The target is the N-acetyltransferase domain of [citrate [pro-3S]-lyase] ligase from Escherichia coli. Its site is a stretch of largely hydrophobic strands with polar residues among them and in nearby loops, faced by helices 2 and 3 of an 85-residue minibinder. All structures and binding outcomes here are computed, not measured.

Target sequence: MFGNDIFTRVKRSENKKMAEIAQFLHENDLSVDTTVEVFITVTRDEKLIACGGIAGNIIKCVAISESVRGEGLALTLATELINLAYERHSTHLFIYTKTEYEALFRQCGFSTLTSVPGVMVLMENSAT

Starting binder: MLMMLMAKTKELIKKTESKKGRNQLKVILALQNVFKEKGDQPEIKAALLDFLHVIGSELAADNPGNKKHVAHGKAMMAYAEEESQ

Structure prediction before any mutation:
Amino acid sequence: MFGNDIFTRVKRSENKKMAEIAQFLHENDLSVDTTVEVFITVTRDEKLIACGGIAGNIIKCVAISESVRGEGLALTLATELINLAYERHSTHLFIYTKTEYEALFRQCGFSTLTSVPGVMVLMENSAT
Amino acid sequence: MLMMLMAKTKELIKKTESKKGRNQLKVILALQNVFKEKGDQPEIKAALLDFLHVIGSELAADNPGNKKHVAHGKAMMAYAEEESQ
């Protein structure tokens, strides 16, 4: 199912890739948040189809192309973001994302702190 | 100080004609409510103050011709900075 999909970690210094991420986010009614330090991108046939970003202990800028939505790809991306945050020594994580991704991150063990219907949801993992 | 800022946020929501500005204010109010209820938990407090600072900055930056939005955005940033100390 994901054999043609390439997951890449992108630093803000990679100007060409960051321009592609910015365009993709814009197409999904998002902008690149200046606090995001690193992105994970998913590419299929050299086309960006999903991404998400990490700012310290906060996951932001999550976008998944409607044409490829399914629990398999989205869940893999979410898992990779969470693992990257843990690699960066963040154990109490927060997610600021579109309301449509609430169920995805709840599947990953996150709970909702608050939401504005149709706009955003803020979630956290269970901290010790 | 928080209750006064929340009252101002609610006032601006009622008066704002811009969908973008209104949604930004609704997000601010939602974060303010969580801060009121759970802001005594240190990790939640830190994250909420960071979010309030960011969205306050965006309110000001995205609505430069609206003096009330600019002022409120800056007031939210100042509050977040003060509470972070």
């Amino acid at each position: 199912m994901f054999g043609n999909d390439i997951f890449t970690r992108v630093k803000r210094s990679e100007n060409k890739k960051m321009a592609e991420i910015a365009q993709f986010l814009h197409e999904n009614d998002l902008s690149v948040d200046t606090t995001v330090e690193v992105f994970i991108t998913v590419t299929r046939d050299e086309k960006l189809i999903a991404c998400g970003g990490i700012a310290g202990n906060i996951i932001k800028c999550v976008a998944i192309s409607e044409s490829v939505r399914g629990e398999g790809l989205a869940l893999t991306l979410a898992t990779e973001l969470i693992n990257l945050a843990y690699e960066r020594h963040s154990t109490h994580l927060f997610i600021y994302t579109k309301t449509e991704y609430e169920a995805l991150f709840r599947q990953c063990g996150f709970s909702t702190l608050t939401s504005v219907p149709g706009v955003m949801v803020l979630m956290e993992n269970s901290a010790t | 100080m928080l209750m006064m800022l929340m009252a101002k946020t609610k006032e601006l929501i009622k008066k704002t004609e811009s969908k973008k500005g209104r949604n930004q204010l609704k997000v601010i109010l939602a974060l303010q409510n969580v801060f009121k209820e759970k802001g005594d938990q240190p990790e939640i407090k830190a994250a909420l103050l960071d979010f309030l600072h960011v969205i306050g900055s965006e309110l000001a930056a995205d609505n430069p011709g609206n003096k009330k939005h600019v002022a409120h955005g800056k007031a939210m940033m100042a509050y977040a900075e003060e509470e972070s100390q």

We begin on helix 3, where binder Leu48 grazes target Leu122, and binder Phe51 lies against target Ile58, Lys60, Tyr96 and Leu122. Would L48F with F51Y be preferred over the start? No, the start is predicted to bind better. Phe48 reaches target Phe94, while Tyr51 hydrogen-bonds to Tyr96 but leaves Ile58 and Leu122. Either substitution could be responsible.

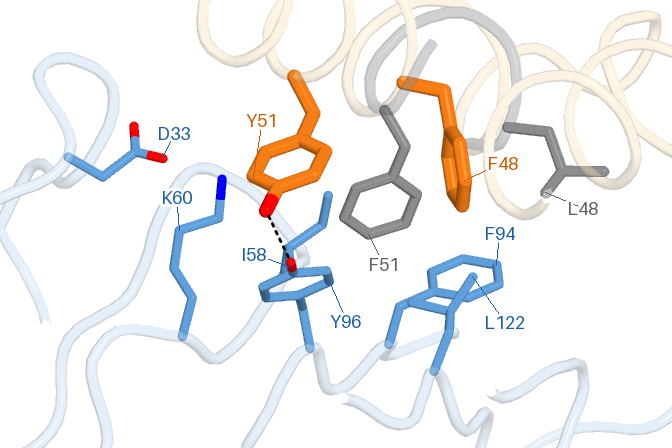
L48F and F51Y, with old side chains gray, new ones orange, and target residues including Phe94, Tyr96 and Leu122 blue. These views use one predicted model apiece and draw its polar contacts as dashes; the text goes by what most predictions agree on, which may be fewer bonds.

On helix 2, binder Ala30 rests on target Thr114. Does A30N improve the fit? No, predicted binding worsens. Asn30 hydrogen-bonds to target Thr114 and the Ser115 backbone, but those bonds may not repay burying a larger, polar group.

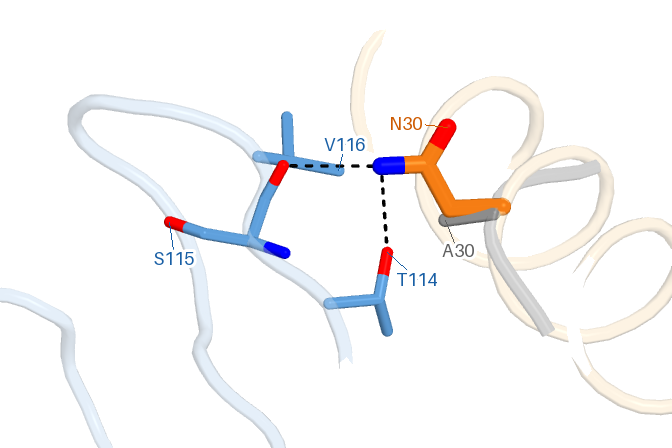
A30N beside target Thr114, Ser115 and Val116.

Now A30G removes that methyl group by Thr114, and D50L replaces a helix 3 aspartate brushing target Ile58. Is predicted binding lower or higher? Lower. Gly30 scarcely reaches Thr114, and Leu50 only skims target Thr35 and Ile58. Glycine may cost packing and helix stability, though its effect is not isolated.

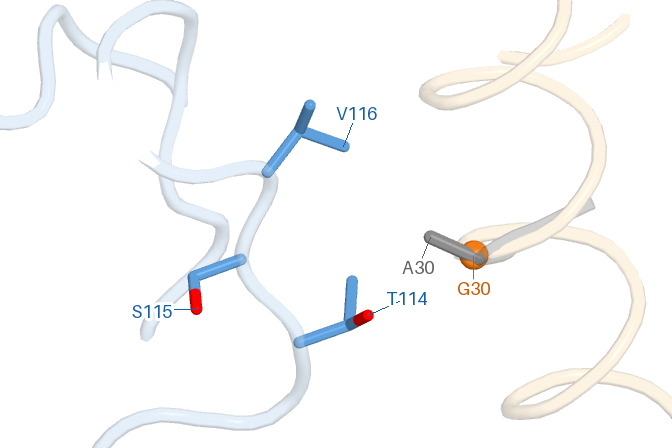
A30G with target Thr114, Ser115 and Val116.

Binder Leu48 grazes target Leu122, while Ile55, also on helix 3, has no lasting partner. Would you expect L48A with I55V to help? Yes, it is predicted to help, and both substitutions carry forward. Ala48 still grazes Leu122, and Val55 brushes target Tyr96. Elsewhere, binder Ala30 gains a backbone hydrogen bond to target Thr114, and binder Glu43 and Ile44 meet target Phe94 and Leu113, respectively. Less bulk perhaps lets the helices settle better.

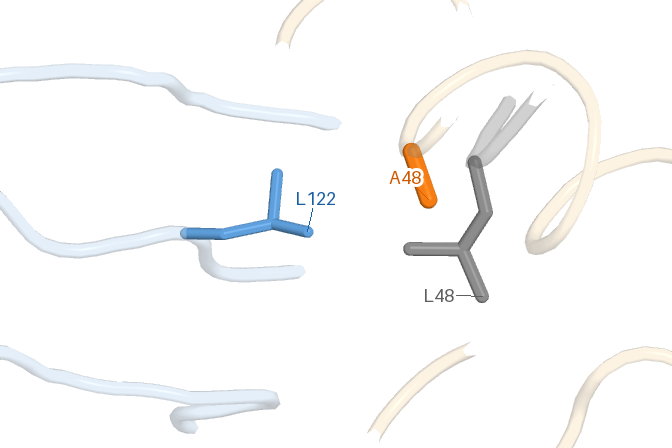
L48A beside target Leu122.

Binder Glu43, on helix 3, hydrogen-bonds to target His92 and touches Phe94. Would E43K be preferred? No, the prediction favors the best design so far. Lys43 keeps both neighbors but loses the bond, suggesting that His92 suits an acidic partner.

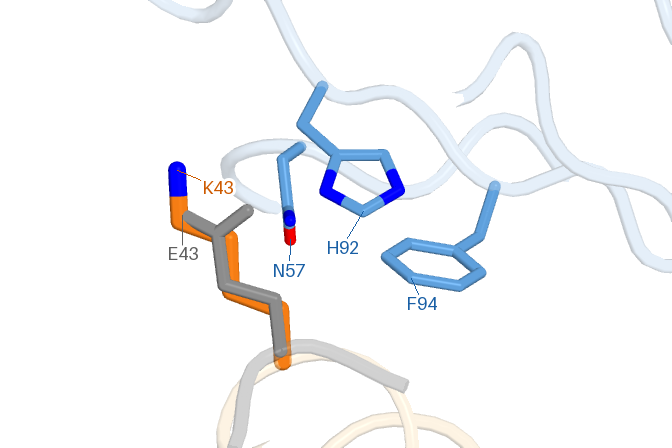
E43K near target His92 and Phe94.

Return to binder Ala48, just within reach of target Leu122. Does A48F improve complementarity? No, modelled binding worsens greatly. The ring meets target Leu113 and Leu122, but the contacts recently gained by binder Ala30, Glu43 and Ile44 vanish. This lone substitution suggests that bulk here props the surfaces apart.

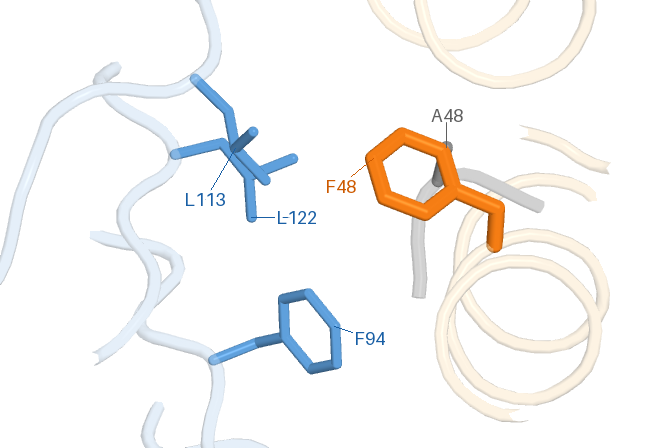
A48F among target Phe94, Leu113 and Leu122.

Binder Ala30 holds target Thr114 through packing and its backbone bond. Is predicted binding lower or higher after A30I? Much lower. Ile30 spreads across target Thr114, Ser115 and Val116 and loses the bond. A branched side chain probably crowds this close approach.

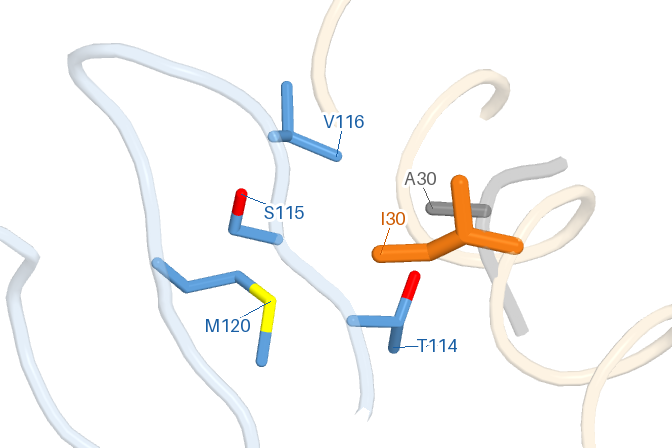
A30I against target Thr114, Ser115 and Val116.

Would you expect help from A30M, at that same Thr114 contact, together with F51D, replacing the ring against target Ile58, Ile95, Tyr96 and Leu122? No, the pair is predicted to hinder binding severely. Met30 spreads as isoleucine did. Asp51 forms a salt bridge with target Lys60 but approaches the like charge of target Asp33. Crowding and repulsion may both contribute.

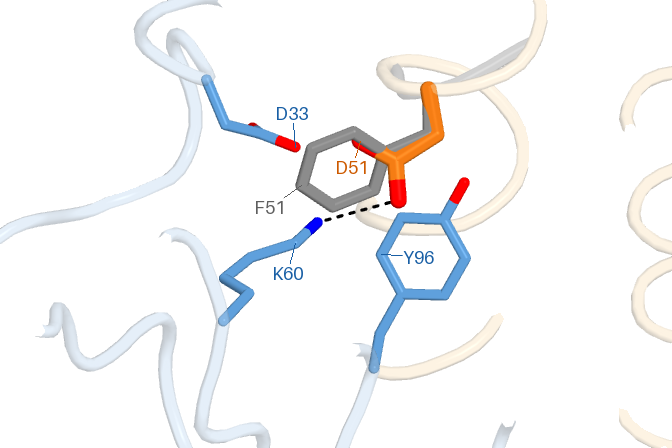
F51D near target Asp33, Lys60 and Tyr96, with the old binder laid onto the new pose.

Binder Val34, on helix 2, leans on target Leu113 and Thr114. Would V34L be preferred? No, valine gives better predicted binding. Leu34 keeps the same partners, but binder Ala30 loses its backbone bond, so the extra length may nudge the helix.

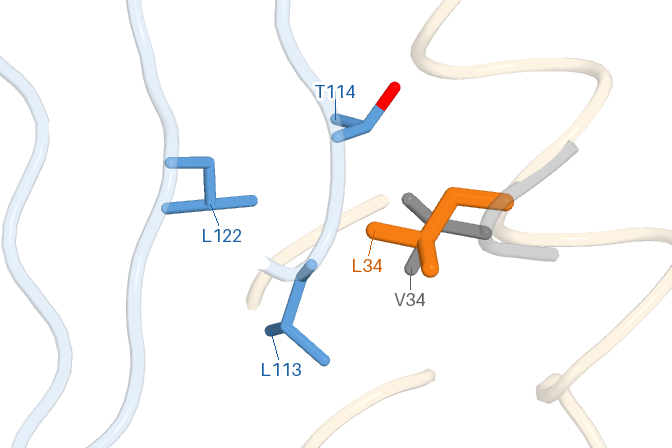
V34L beside target Leu113 and Thr114.

On helix 3, binder Ala48 skims target Leu122, and binder Val54 skims target Asp33, Lys60 and Tyr96. Does A48W with V54W improve the fit? No, computed binding is far worse. Trp54 presses against Asp33 and Tyr96, while Trp48 finds no stable contact. Excess bulk at 48 is plausible, but this step cannot separate the two.

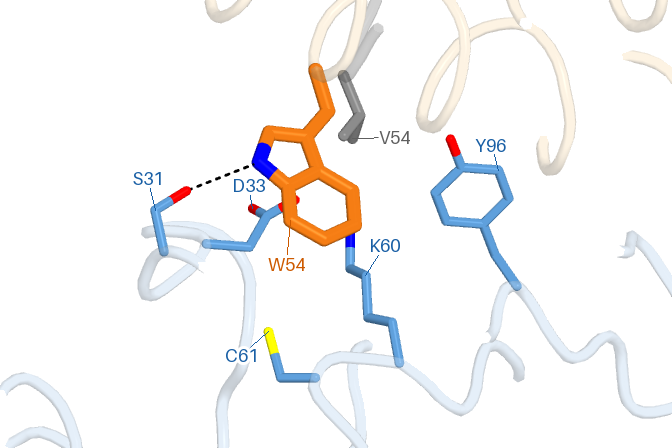
V54W near target Asp33, Lys60 and Tyr96.

Next, A30L and E43W replace the binder residues hydrogen-bonded to target Thr114 and His92. Is predicted binding lower or higher? Far lower. The complex cannot be modelled reliably, so there are no contacts to explain why.

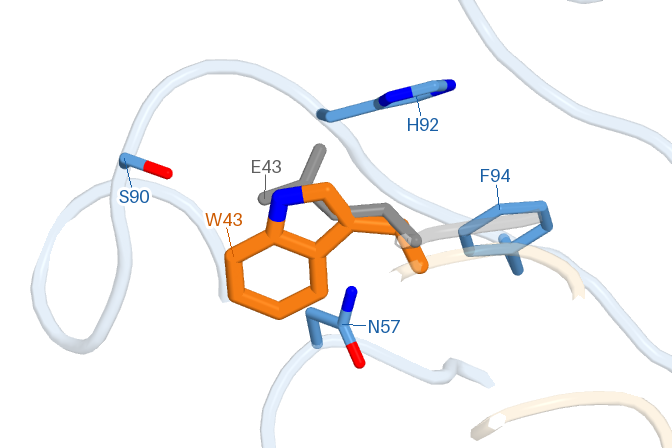
E43W with target His92 and Phe94.

Binder Asn23, on helix 2, touches target Val119, while binder Asp50 now meets target Ile58 and forms a salt bridge with Lys60. Would you expect N23W with D50I to help? No, predicted engagement suffers greatly. Trp23 and Ile50 keep the Val119 and Ile58 contacts, but the salt bridge disappears. That loss may matter, as may the tryptophan's size.

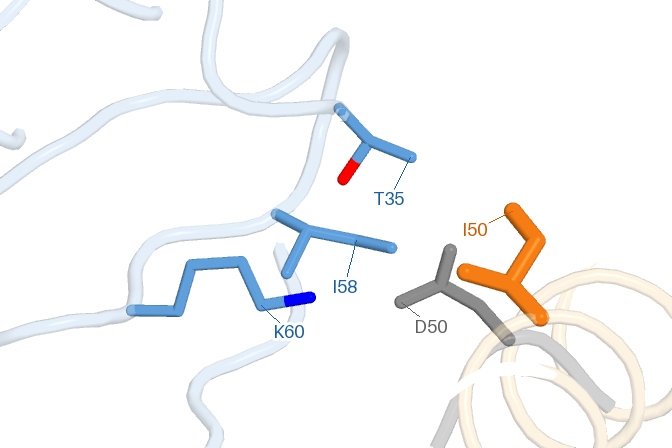
D50I beside target Thr35, Ile58 and Lys60.

Binder Phe51 still spans target Ile58, Ile95, Tyr96 and Leu122. Would F51V be preferred over the best design so far? Yes, it is predicted to bind better, and it carries forward. Val51 keeps only Tyr96, but binder Ala47, Val54 and Val55 settle against target Ile58, Asp33 and Tyr96, respectively. Removing the ring seems to seat helix 3 more evenly. Binder Ala30 loses its backbone bond, so that bond is apparently dispensable.

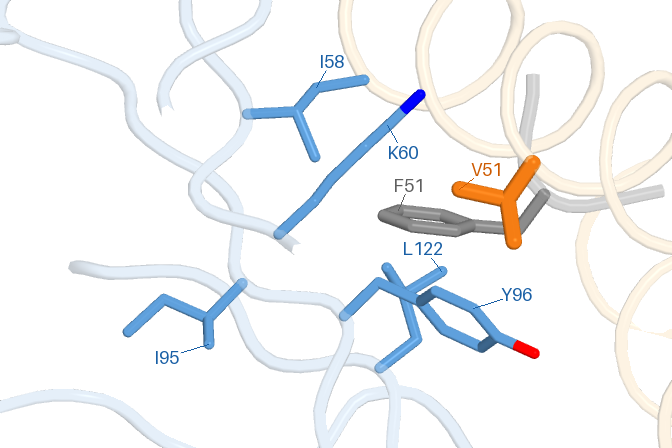
F51V among target Ile58, Tyr96 and Leu122.

Binder Ala47 now nestles against target Ile58 and Phe94. Does A47K improve complementarity? No, predicted binding worsens. Lys47 adds a hydrogen bond to target Asn57, but binder Asp50 loses target Ile58 and Lys60. The long, positive side chain probably disturbs its neighbor one turn along.

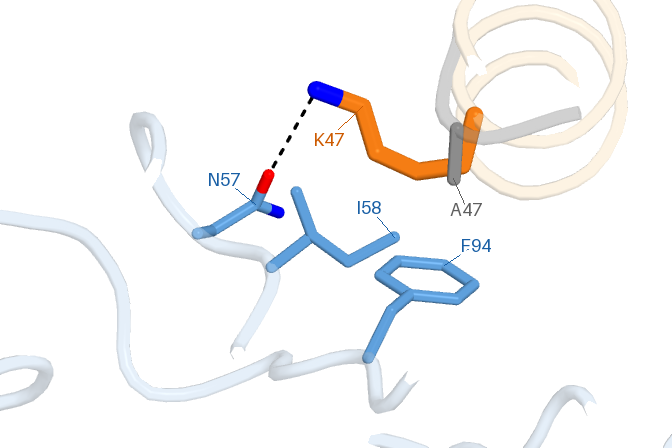
A47K near target Asn57, Ile58 and Phe94.

Binder Glu43 lies on target His92 and Phe94, now without its hydrogen bond. Is predicted binding lower or higher after E43D? Neither; it is essentially the same, and glutamate stays. Asp43 keeps both contacts and hydrogen-bonds to His92, so either acid seems to serve.

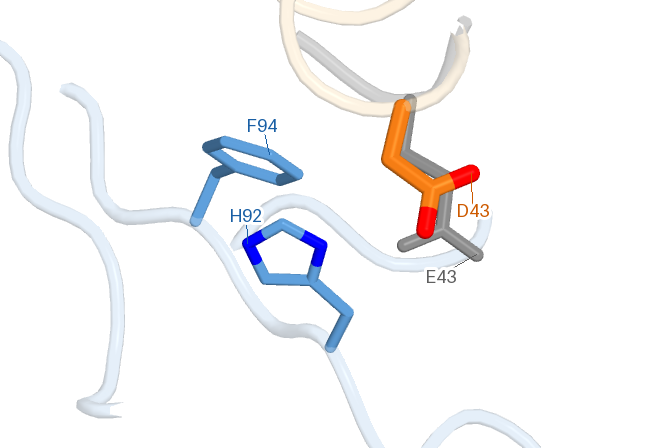
E43D beside target His92 and Phe94.

Consider binder Ala47 again, against target Ile58 and Phe94. Would you expect A47W to help? No, it is predicted to hinder engagement badly. Trp47 also reaches target Leu113 and Leu122, but binder Ala30 leaves target Thr114 and binder Asp50 loses its salt bridge. The ring likely acts as a wedge.

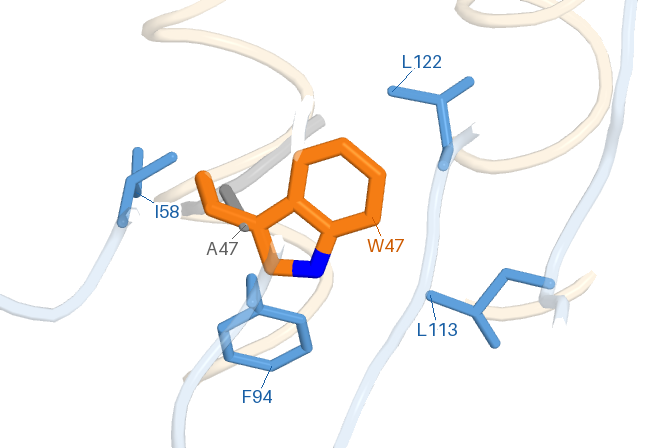
A47W among target Ile58, Phe94, Leu113 and Leu122.

Binder Val51 rests on target Tyr96. Would V51L be preferred? No, neither is predicted to bind better, and valine stays. Leu51 adds target Ile58 and Leu122, while binder Asp50 loses target Ile58 and Lys60, and binder Val55 loses Tyr96. Gains and losses appear to cancel.

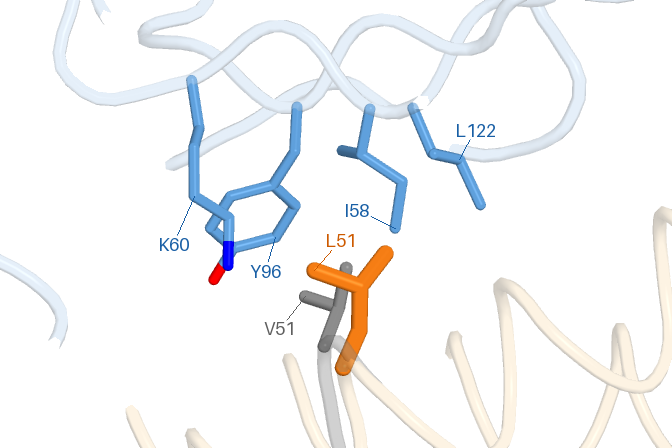
V51L with target Ile58, Lys60, Tyr96 and Leu122.

The best design overall carries L48A, F51V and I55V, and its predicted binding is far better than the start's, with a confidently modelled interface.

Final sequence: MLMMLMAKTKELIKKTESKKGRNQLKVILALQNVFKEKGDQPEIKAAALDVLHVVGSELAADNPGNKKHVAHGKAMMAYAEEESQ

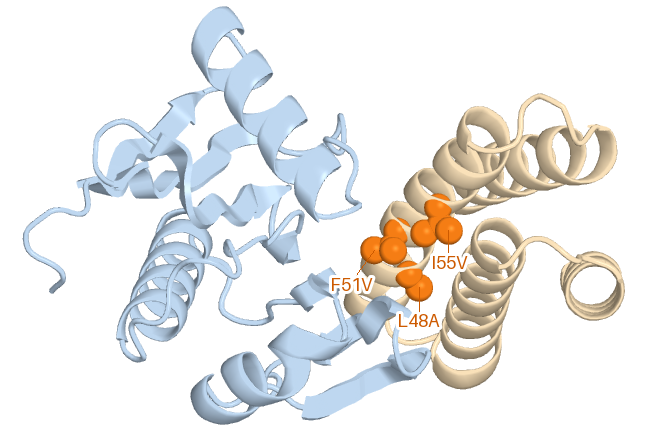
The final complex, with the target pale blue, the binder pale orange, and the side chains of L48A, F51V and I55V as orange spheres.

What, then, does this target want? The predictions favor two helices lying close to its strands on compact side chains. On helix 2, binder Asn23, Lys26 and Val27 cover the patch around target Val116 and Val119, while binder Ala30 and Val34 meet target Thr114. Every variant replacing Ala30 fares worse, and valine beats leucine at 34.

On helix 3, they favor an acid at 43 beside target His92, alanine at 47 against target Ile58 and Phe94, alanine at 48, and valine or leucine at 51 against target Tyr96. Binder Ile44, Val54 and Val55 add packing, and Asp50 pairs with target Lys60, although none of these is tested alone.

Avoid aromatic bulk at binder positions 47, 48 and 51, lysine at 43 or 47, and enlarging 30. A side chain that gains contacts of its own can cost its neighbors theirs, so judge each substitution across the whole interface.